Engineer: A glutamate sits beside a leucine near the end of a helix in our target, a DNA primase/polymerase bifunctional N-terminal domain-containing protein.

The target sequence is: MDTQIGEVNLDWIPLSGIRLGKAGVQFDAVRIDGDAGRCVADLMEELTGGDPGPIVADALGRRPVYFLVPPRSTSHRPWPRVARPFNSGGGRVSYVPVPALSGRTWPLSWRFPPSEADRFVHTPLLNSVAWQLR

The starting nanobody is: QWQLVESGGGLVQAGGSLRLSCTASGFISNIIVTGWYRQTAGNEREWVAFITSRGITVYADSVKGRFTISRDNAKNTVYLQMNSLKPEDTAVYYCAARVRIGPSRKDTYLYWGQGTPVTVSS

In silico complex, binder last:
Amino acid sequence: MDTQIGEVNLDWIPLSGIRLGKAGVQFDAVRIDGDAGRCVADLMEELTGGDPGPIVADALGRRPVYFLVPPRSTSHRPWPRVARPFNSGGGRVSYVPVPALSGRTWPLSWRFPPSEADRFVHTPLLNSVAWQLR
Amino acid sequence: QWQLVESGGGLVQAGGSLRLSCTASGFISNIIVTGWYRQTAGNEREWVAFITSRGITVYADSVKGRFTISRDNAKNTVYLQMNSLKPEDTAVYYCAARVRIGPSRKDTYLYWGQGTPVTVSS
């Protein structure tokens, strides 16, 4: 009946737990902390009709939200101060915590999991939304 | 029932301006996003600009700083002011509106206008 669970298999998503993924190889990421990150996620959901692509939320600390975007898509464009790109550019390796699609992953969770149709967040749209924040 | 009606397209020289209009005719509620796409021959439609029901605007990189999207709620009309037009802006411009049609957040439908051609000559 409903067969959506467990159908997406991306090499950079761990089978269990949480794993640090190197940005700039199989994905880039954009981090936006706290309520600002959640507001951006809500706008992305609204603009895309409910399928914004993979978004991870962390419940602890500064409560970051990670928008997972295609590799090498965050370079060569400016980002507002609230948005931190992760791409391992400029000789600085950066890592993004990525939870498995199921099982024990707290404090991380998928606010929106990847799907066959939406394997990544659309970087140009995300950039435009991030710049419209106050 | 209801439809999106575009106007304002045409022929303009490079560096010129055009203002596109998109009016929702008939009764409609629950529009959550309205915007513009464009399509050149042999290519997929690409987004140009969106405006949300709360007034948040977003623009494609290729038009940022040159195009402005706005809304007149009294007239149920969304405008695209296109300034500093370039030959590469030549396309058919489509108005699109995303409407909530059910209780789930994914219960939306994207309605399209008929399109209005814009030609920018060099």
């Amino acid at each position: 009946m409903d067969t959506q669970i467990g159908e997406v298999n991306l090499d950079w998503i761990p089978l269990s737990g949480i794993r640090l993924g190197k940005a700039g190889v199989q994905f880039d990421a954009v981090r936006i902390d706290g309520d600002a990150g959640r507001c951006v996620a809500d706008l992305m959901e609204e603009l895309t009709g409910g399928d914004p692509g993979p978004i991870v939320a962390d419940a602890l600390g500064r409560r970051p939200v990670y928008f997972l975007v295609p590799p090498r898509s965050t370079s060569h464009r400016p980002w507002p101060r609230v948005a931190r790109p992760f791409n391992s550019g400029g000789g600085r390796v950066s890592y993004v915590p990525v939870p498995a699609l199921s099982g024990r992953t707290w404090p991380l969770s998928w606010r929106f999991p990847p799907s066959e149709a939406d394997r990544f967040v659309h970087t140009p749209l995300l950039n435009s939304v991030a710049w419209q924040l106050r | 029932q209801w439809q999106l009606v575009e106007s304002g397209g045409g022929l303009v020289q490079a560096g010129g301006s055009l203002r596109l209009s998109c009016t929702a005719s008939g009764f409609i509620s629950n529009i959550i996003v309205t915007g513009w796409y464009r399509q050149t021959a042999g290519n997929e439609r690409e987004w140009v600009a969106f405006i949300t029901s709360r007034g948040i605007t977003v623009y494609a990189d290729s038009v940022k700083g040159r195009f402005t999207i706005s809304r007149d709620n009294a007239k149920n009309t969304v405008y695209l002011q296109m300034n500093s037009l370039k030959p590469e802006d030549t396309a058919v411009y489509y108005c699109a509106a995303r409407v909530r049609i059910g209780p789930s957040r994914k219960d939306t439908y994207l309605y399209w206008g008929q399109g209005t051609p814009v030609t920018v000559s060099s």

Analyst: That is target Glu46, next to Leu47. Numbering runs sequentially along each chain, not by an antibody scheme. All structures and outcomes here are computed predictions, and real binding may differ.

Engineer: The first nanobody mutation is p.Phe50Val in CDR2, where the ring rests against target Leu47 and Leu125. Would it mature affinity?

Analyst: Yes, predicted affinity improves, and this becomes the working design. Val50 only grazes those leucines, but binder Trp47 gains target Pro124 and Ser128, and binder Thr52 hydrogen-bonds to target Glu46. These gains may outweigh the lost salt bridges to target Arg77 and Asp51.

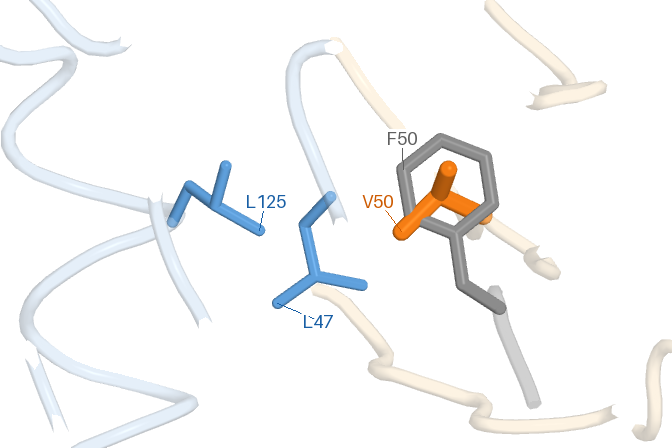
The p.Phe50Val site, with the old side chain gray, the new one orange, and target Leu47 and Leu125 blue. In every panel, a dashed line is a polar contact in that particular model; the text goes by what most predictions agree on, which may be fewer bonds.

Engineer: Binder Val33 in CDR1 brushes target Glu46, Leu47 and Gly49, while Arg98 in CDR3 hydrogen-bonds to the target's Thr48 backbone and touches Gly49. Does p.Val33Thr with p.Arg98Phe bind less well?

Analyst: Yes, far less well in the prediction, with no reliable pose. Losing that hydrogen bond or adding polarity near target Leu47 could be responsible.

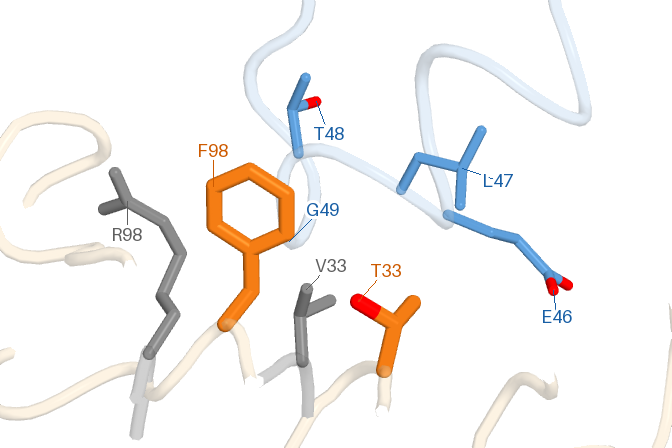
Mutations p.Val33Thr and p.Arg98Phe beside target Glu46, Leu47, Thr48 and Gly49.

Engineer: Val58 in CDR2 nestles among target Leu47, Leu125, Ser128 and Val129. Characterise the outcome of p.Val58Ile.

Analyst: Predicted binding is severely impaired, and the nanobody has no convincing placement. The extra carbon may be hard to accommodate with the present neighbours.

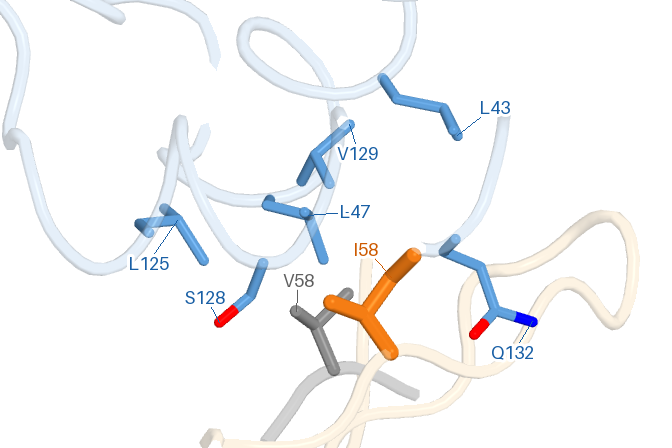
Mutation p.Val58Ile among target Leu47, Leu125, Ser128 and Val129.

Engineer: What do p.Ile28Thr and p.Val33Thr do to affinity? In CDR1, Ile28 has no stable contact, and Val33 skims the target around Leu47.

Analyst: They sharply reduce expected affinity, leaving no dependable pose. Suspicion falls on the recurring p.Val33Thr, though it is not isolated.

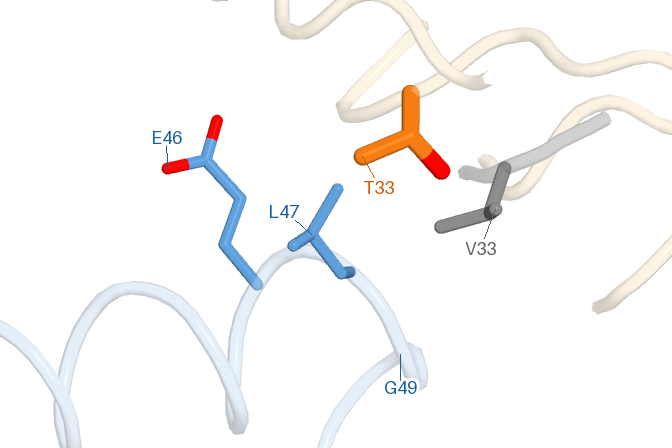
Mutation p.Val33Thr near target Glu46, Leu47 and Gly49.

Engineer: Binder Thr52 hydrogen-bonds to target Glu46 and touches Leu47, binder Ile56 meets target Leu43 and Glu46, and binder Thr108 grazes target Gly49. Is a variant with p.Thr52Val, p.Ile56Asp and p.Thr108Ser going to bind worse?

Analyst: Yes, far worse as modelled. The pose changes: Val52 meets target Cys39 and Leu43, Asp56 meets target Leu133, and Ser108 has no steady partner. Removing a hydrogen bond and placing a carboxylate near target Glu46 plausibly disfavour the old arrangement.

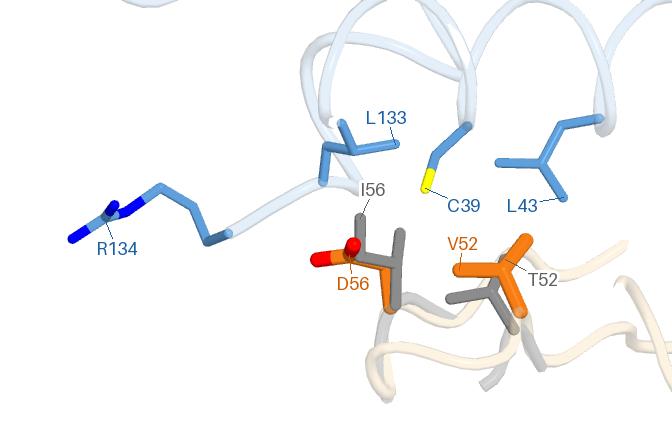
Mutations p.Thr52Val and p.Ile56Asp near target Cys39, Leu43 and Leu133, with the old binder laid onto the new pose.

Engineer: Arg54 in CDR2 and Arg105 in CDR3 form salt bridges with target Glu46 and Glu45, respectively. Would p.Arg54His with p.Arg105Asn count as affinity-maturing?

Analyst: No, computed affinity erodes badly, and no trustworthy pose emerges. The adjacent glutamates probably need at least one of these positive partners.

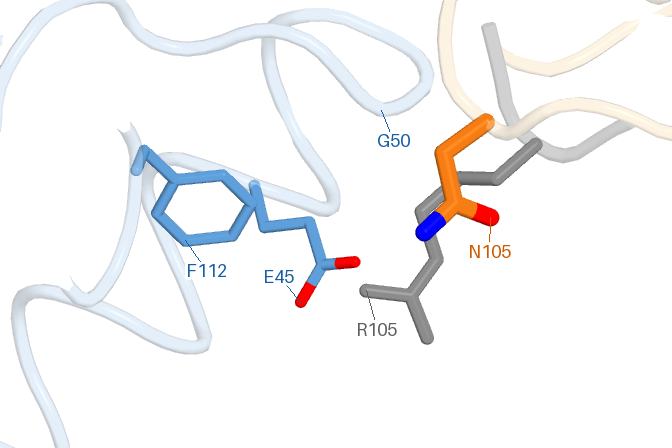
Mutation p.Arg105Asn near target Glu45, Gly50 and Phe112, with the variant laid onto the earlier pose.

Engineer: This round pairs p.Val33Tyr with p.Val58Ser, replacing one valine loosely against target Leu47 and another packed between it and target Val129. Does it bind less well?

Analyst: Yes, predicted binding is weaker. In a different pose, Tyr33 contacts target Leu43 and Leu47 and hydrogen-bonds to Gln132, while Ser58 meets target Cys39. Added bulk at one position and lost hydrophobic packing at the other may drive the shift.

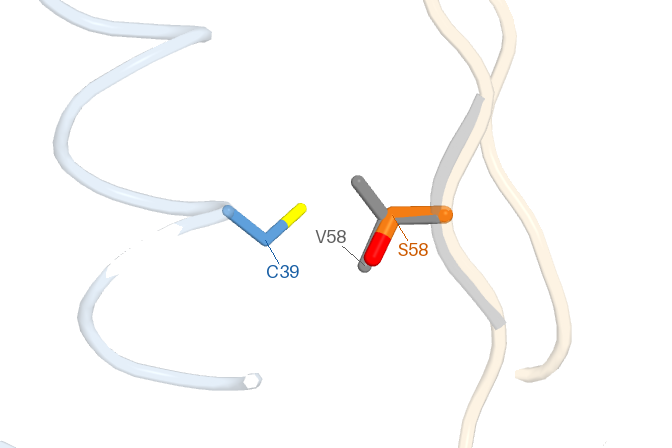
Mutation p.Val58Ser beside target Cys39, with the old binder laid onto the new pose.

Engineer: Characterise p.Val50Phe, p.Val58Ile and p.Ile101Thr together. Val50 grazes target Leu47 and Leu125, Val58 presses on both, and Ile101 in CDR3 has no lasting contact.

Analyst: Modelled binding improves, and all three enter the working design. Phe50 again covers both leucines, Ile58 lies against target Ser128, Val129 and Gln132, and Thr101 stays free. Binder Asp61 regains its bridge to target Arg77. Since Ile58 fares badly alongside Val50, it may depend on the ring covering the leucines, although Thr101 could contribute.

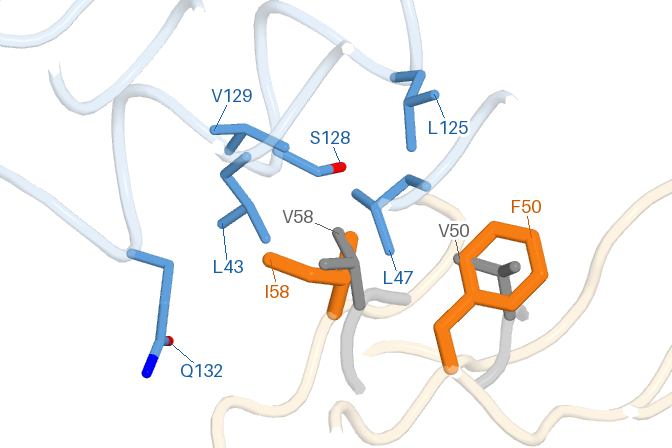
Mutations p.Val50Phe and p.Val58Ile with target Leu47, Leu125, Ser128, Val129 and Gln132.

Engineer: In CDR3, Ser104 has no steady partner and Thr108 just reaches target Gly49. What do p.Ser104Gly and p.Thr108Asn do to affinity?

Analyst: They raise predicted affinity, and both carry forward. Asn108 settles against target Gly49 and hydrogen-bonds to its backbone, a plausible gain because glycine leaves its backbone accessible. Gly104 makes no stable contact, but might help the loop bend.

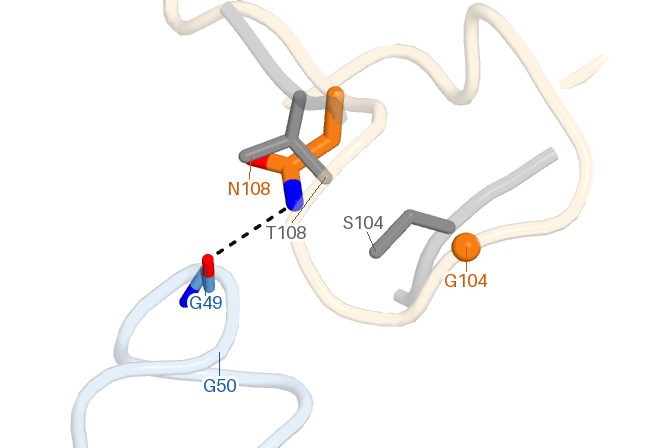
Mutations p.Ser104Gly and p.Thr108Asn with target Gly49 and Gly50.

Engineer: Binder Val33 now contacts target Glu46 and Leu47, binder Ile58 spans target Ser128, Val129 and Gln132, and binder Lys106 pairs with target Asp51. Will p.Val33Thr, p.Ile58Val and p.Lys106Arg make binding worse?

Analyst: Yes, much worse by prediction. Arg106 keeps the salt bridge, but Thr33 retains only target Leu47. Val58 trades target Gln132 for Leu47 and Leu125, and binder Phe50 loses target Leu125. Disturbed central packing seems the likelier cause.

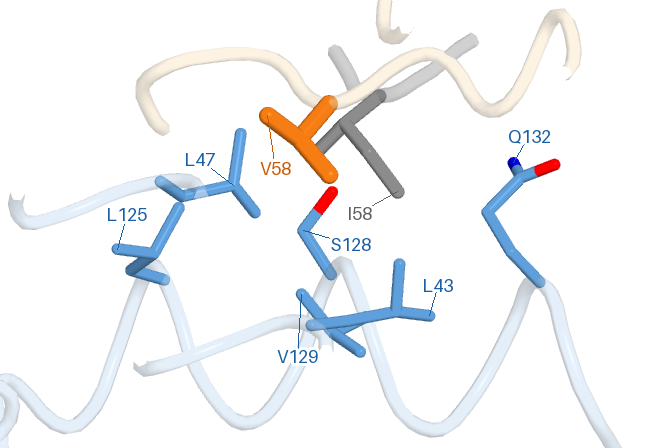
Mutation p.Ile58Val among target Leu47, Leu125, Ser128, Val129 and Gln132.

Engineer: Would p.Ile32Tyr, p.Arg105Tyr and p.Lys106Gln mature affinity? Ile32 leans on target Glu46, Arg105 bridges to target Glu45 and touches Phe112, and Lys106 bridges to target Asp51.

Analyst: No, expected affinity erodes steeply, with no credible pose. Removing positive charges opposite this acidic patch probably hurts, though the bulkier Tyr32 may too.

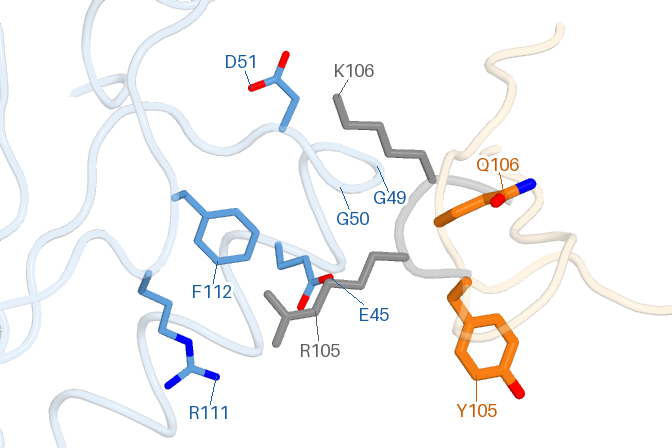
Mutations p.Arg105Tyr and p.Lys106Gln near target Glu45, Asp51 and Phe112.

Engineer: Thr57 in CDR2 only brushes target Gln132. Does p.Thr57Arg bind less well than the working design?

Analyst: No, about as well in the prediction, and it is not adopted. Arg57 also just brushes that glutamine, while binder Ile56 exchanges it for target Leu43 and Leu133. Position 57 appears peripheral.

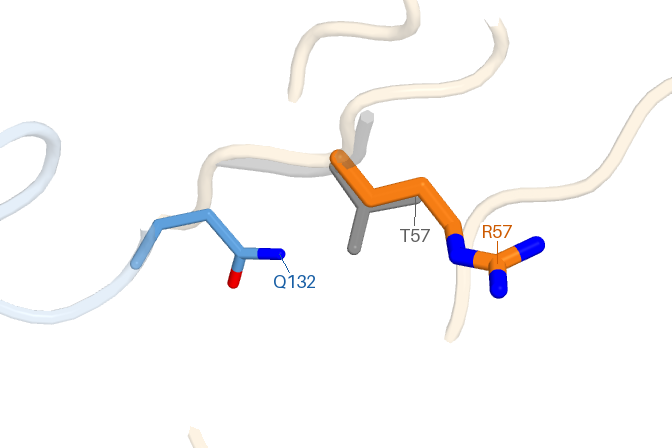
Mutation p.Thr57Arg beside target Gln132.

Engineer: Characterise p.Val33Trp, p.Lys106Arg and p.Asn108Thr. The old residues hold target Glu46 and Leu47, Asp51, and the Gly49 backbone, respectively.

Analyst: Computed binding is essentially unchanged, so the working design stays. Trp33 hydrogen-bonds to the backbone of target Glu46 and Leu47, Arg106 keeps the bridge and adds target Gly50, and Thr108 lacks the asparagine's hydrogen bond. Gains and losses may cancel.

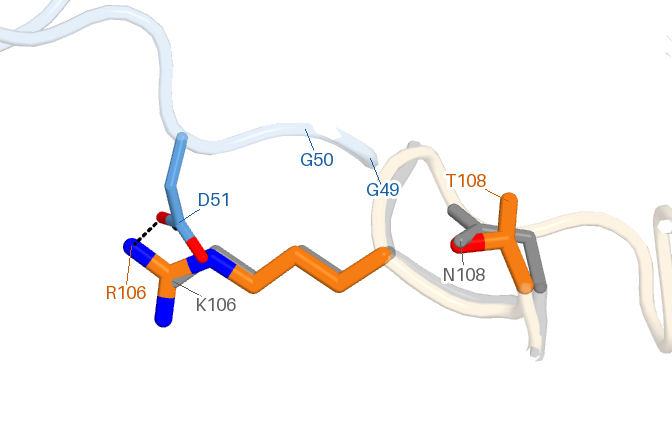
Mutations p.Lys106Arg and p.Asn108Thr with target Gly49, Gly50 and Asp51.

Engineer: What do p.Val33Thr, p.Ile58Val and p.Thr101Ile do to affinity? Val33 sits on target Glu46 and Leu47, Ile58 lies along the target's Val129 helix, and Thr101 is free.

Analyst: They greatly reduce modelled affinity. Again Thr33 loses target Glu46, Val58 meets the target leucines, and binder Phe50 loses target Leu125. Ile101 has no steady contact. The repetition implicates Thr33, Val58 or both.

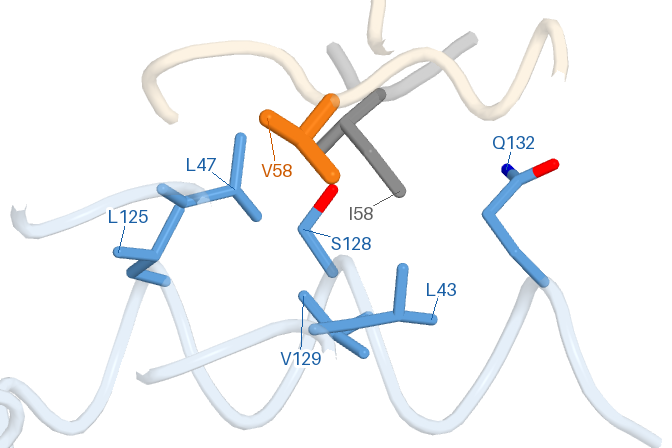
Mutation p.Ile58Val with target Leu43, Leu47, Leu125 and Val129.

Engineer: Is p.Val33Phe with p.Asn108His going to bind worse? Val33 touches target Glu46 and Leu47, and Asn108 hydrogen-bonds to target Gly49.

Analyst: Yes, it is predicted to bind far worse. His108 preserves the hydrogen bond, while Phe33 keeps only target Leu47. These modest contact changes do not explain so large a drop.

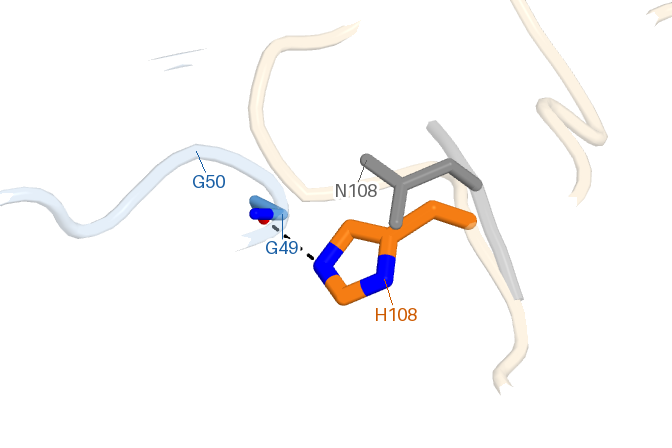
Mutation p.Asn108His beside target Gly49 and Gly50.

Engineer: Which design comes out best?

Analyst: The one carrying p.Val58Ile, p.Ile101Thr, p.Ser104Gly and p.Thr108Asn, with Phe50 restored. It has a confidently modelled interface and is predicted to bind far better than the start.

Its sequence is: QWQLVESGGGLVQAGGSLRLSCTASGFISNIIVTGWYRQTAGNEREWVAFITSRGITIYADSVKGRFTISRDNAKNTVYLQMNSLKPEDTAVYYCAARVRTGPGRKDNYLYWGQGTPVTVSS

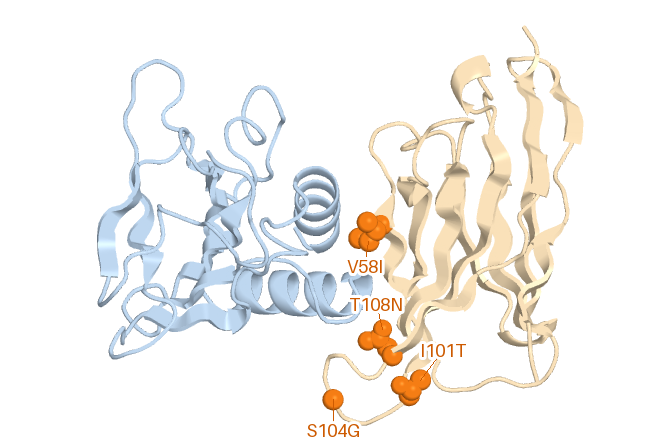
The final complex, with the target pale blue, the binder pale orange, and side chains that differ from the start as orange spheres.

Engineer: What does this target want from a binder?

Analyst: The predictions favor a hydrophobic centre, with binder Val33 and Phe50 on target Leu47, binder Trp47 and Phe50 on target Leu125, and binder Ile58 along target Ser128, Val129 and Gln132. Binder positions 50 and 58 seem best chosen together.

Around that centre they favor complementary charges: binder Arg54, Arg105, Lys106 and Asp61 face target Glu46, Glu45, Asp51 and Arg77, respectively. Binder Asn108 adds a hydrogen bond to the target's Gly49 backbone.

They disfavor stripping those positive charges, or putting Thr, Phe or Tyr at binder position 33, Asp at 56 or Ser at 58, though each of these warnings comes from combined mutations.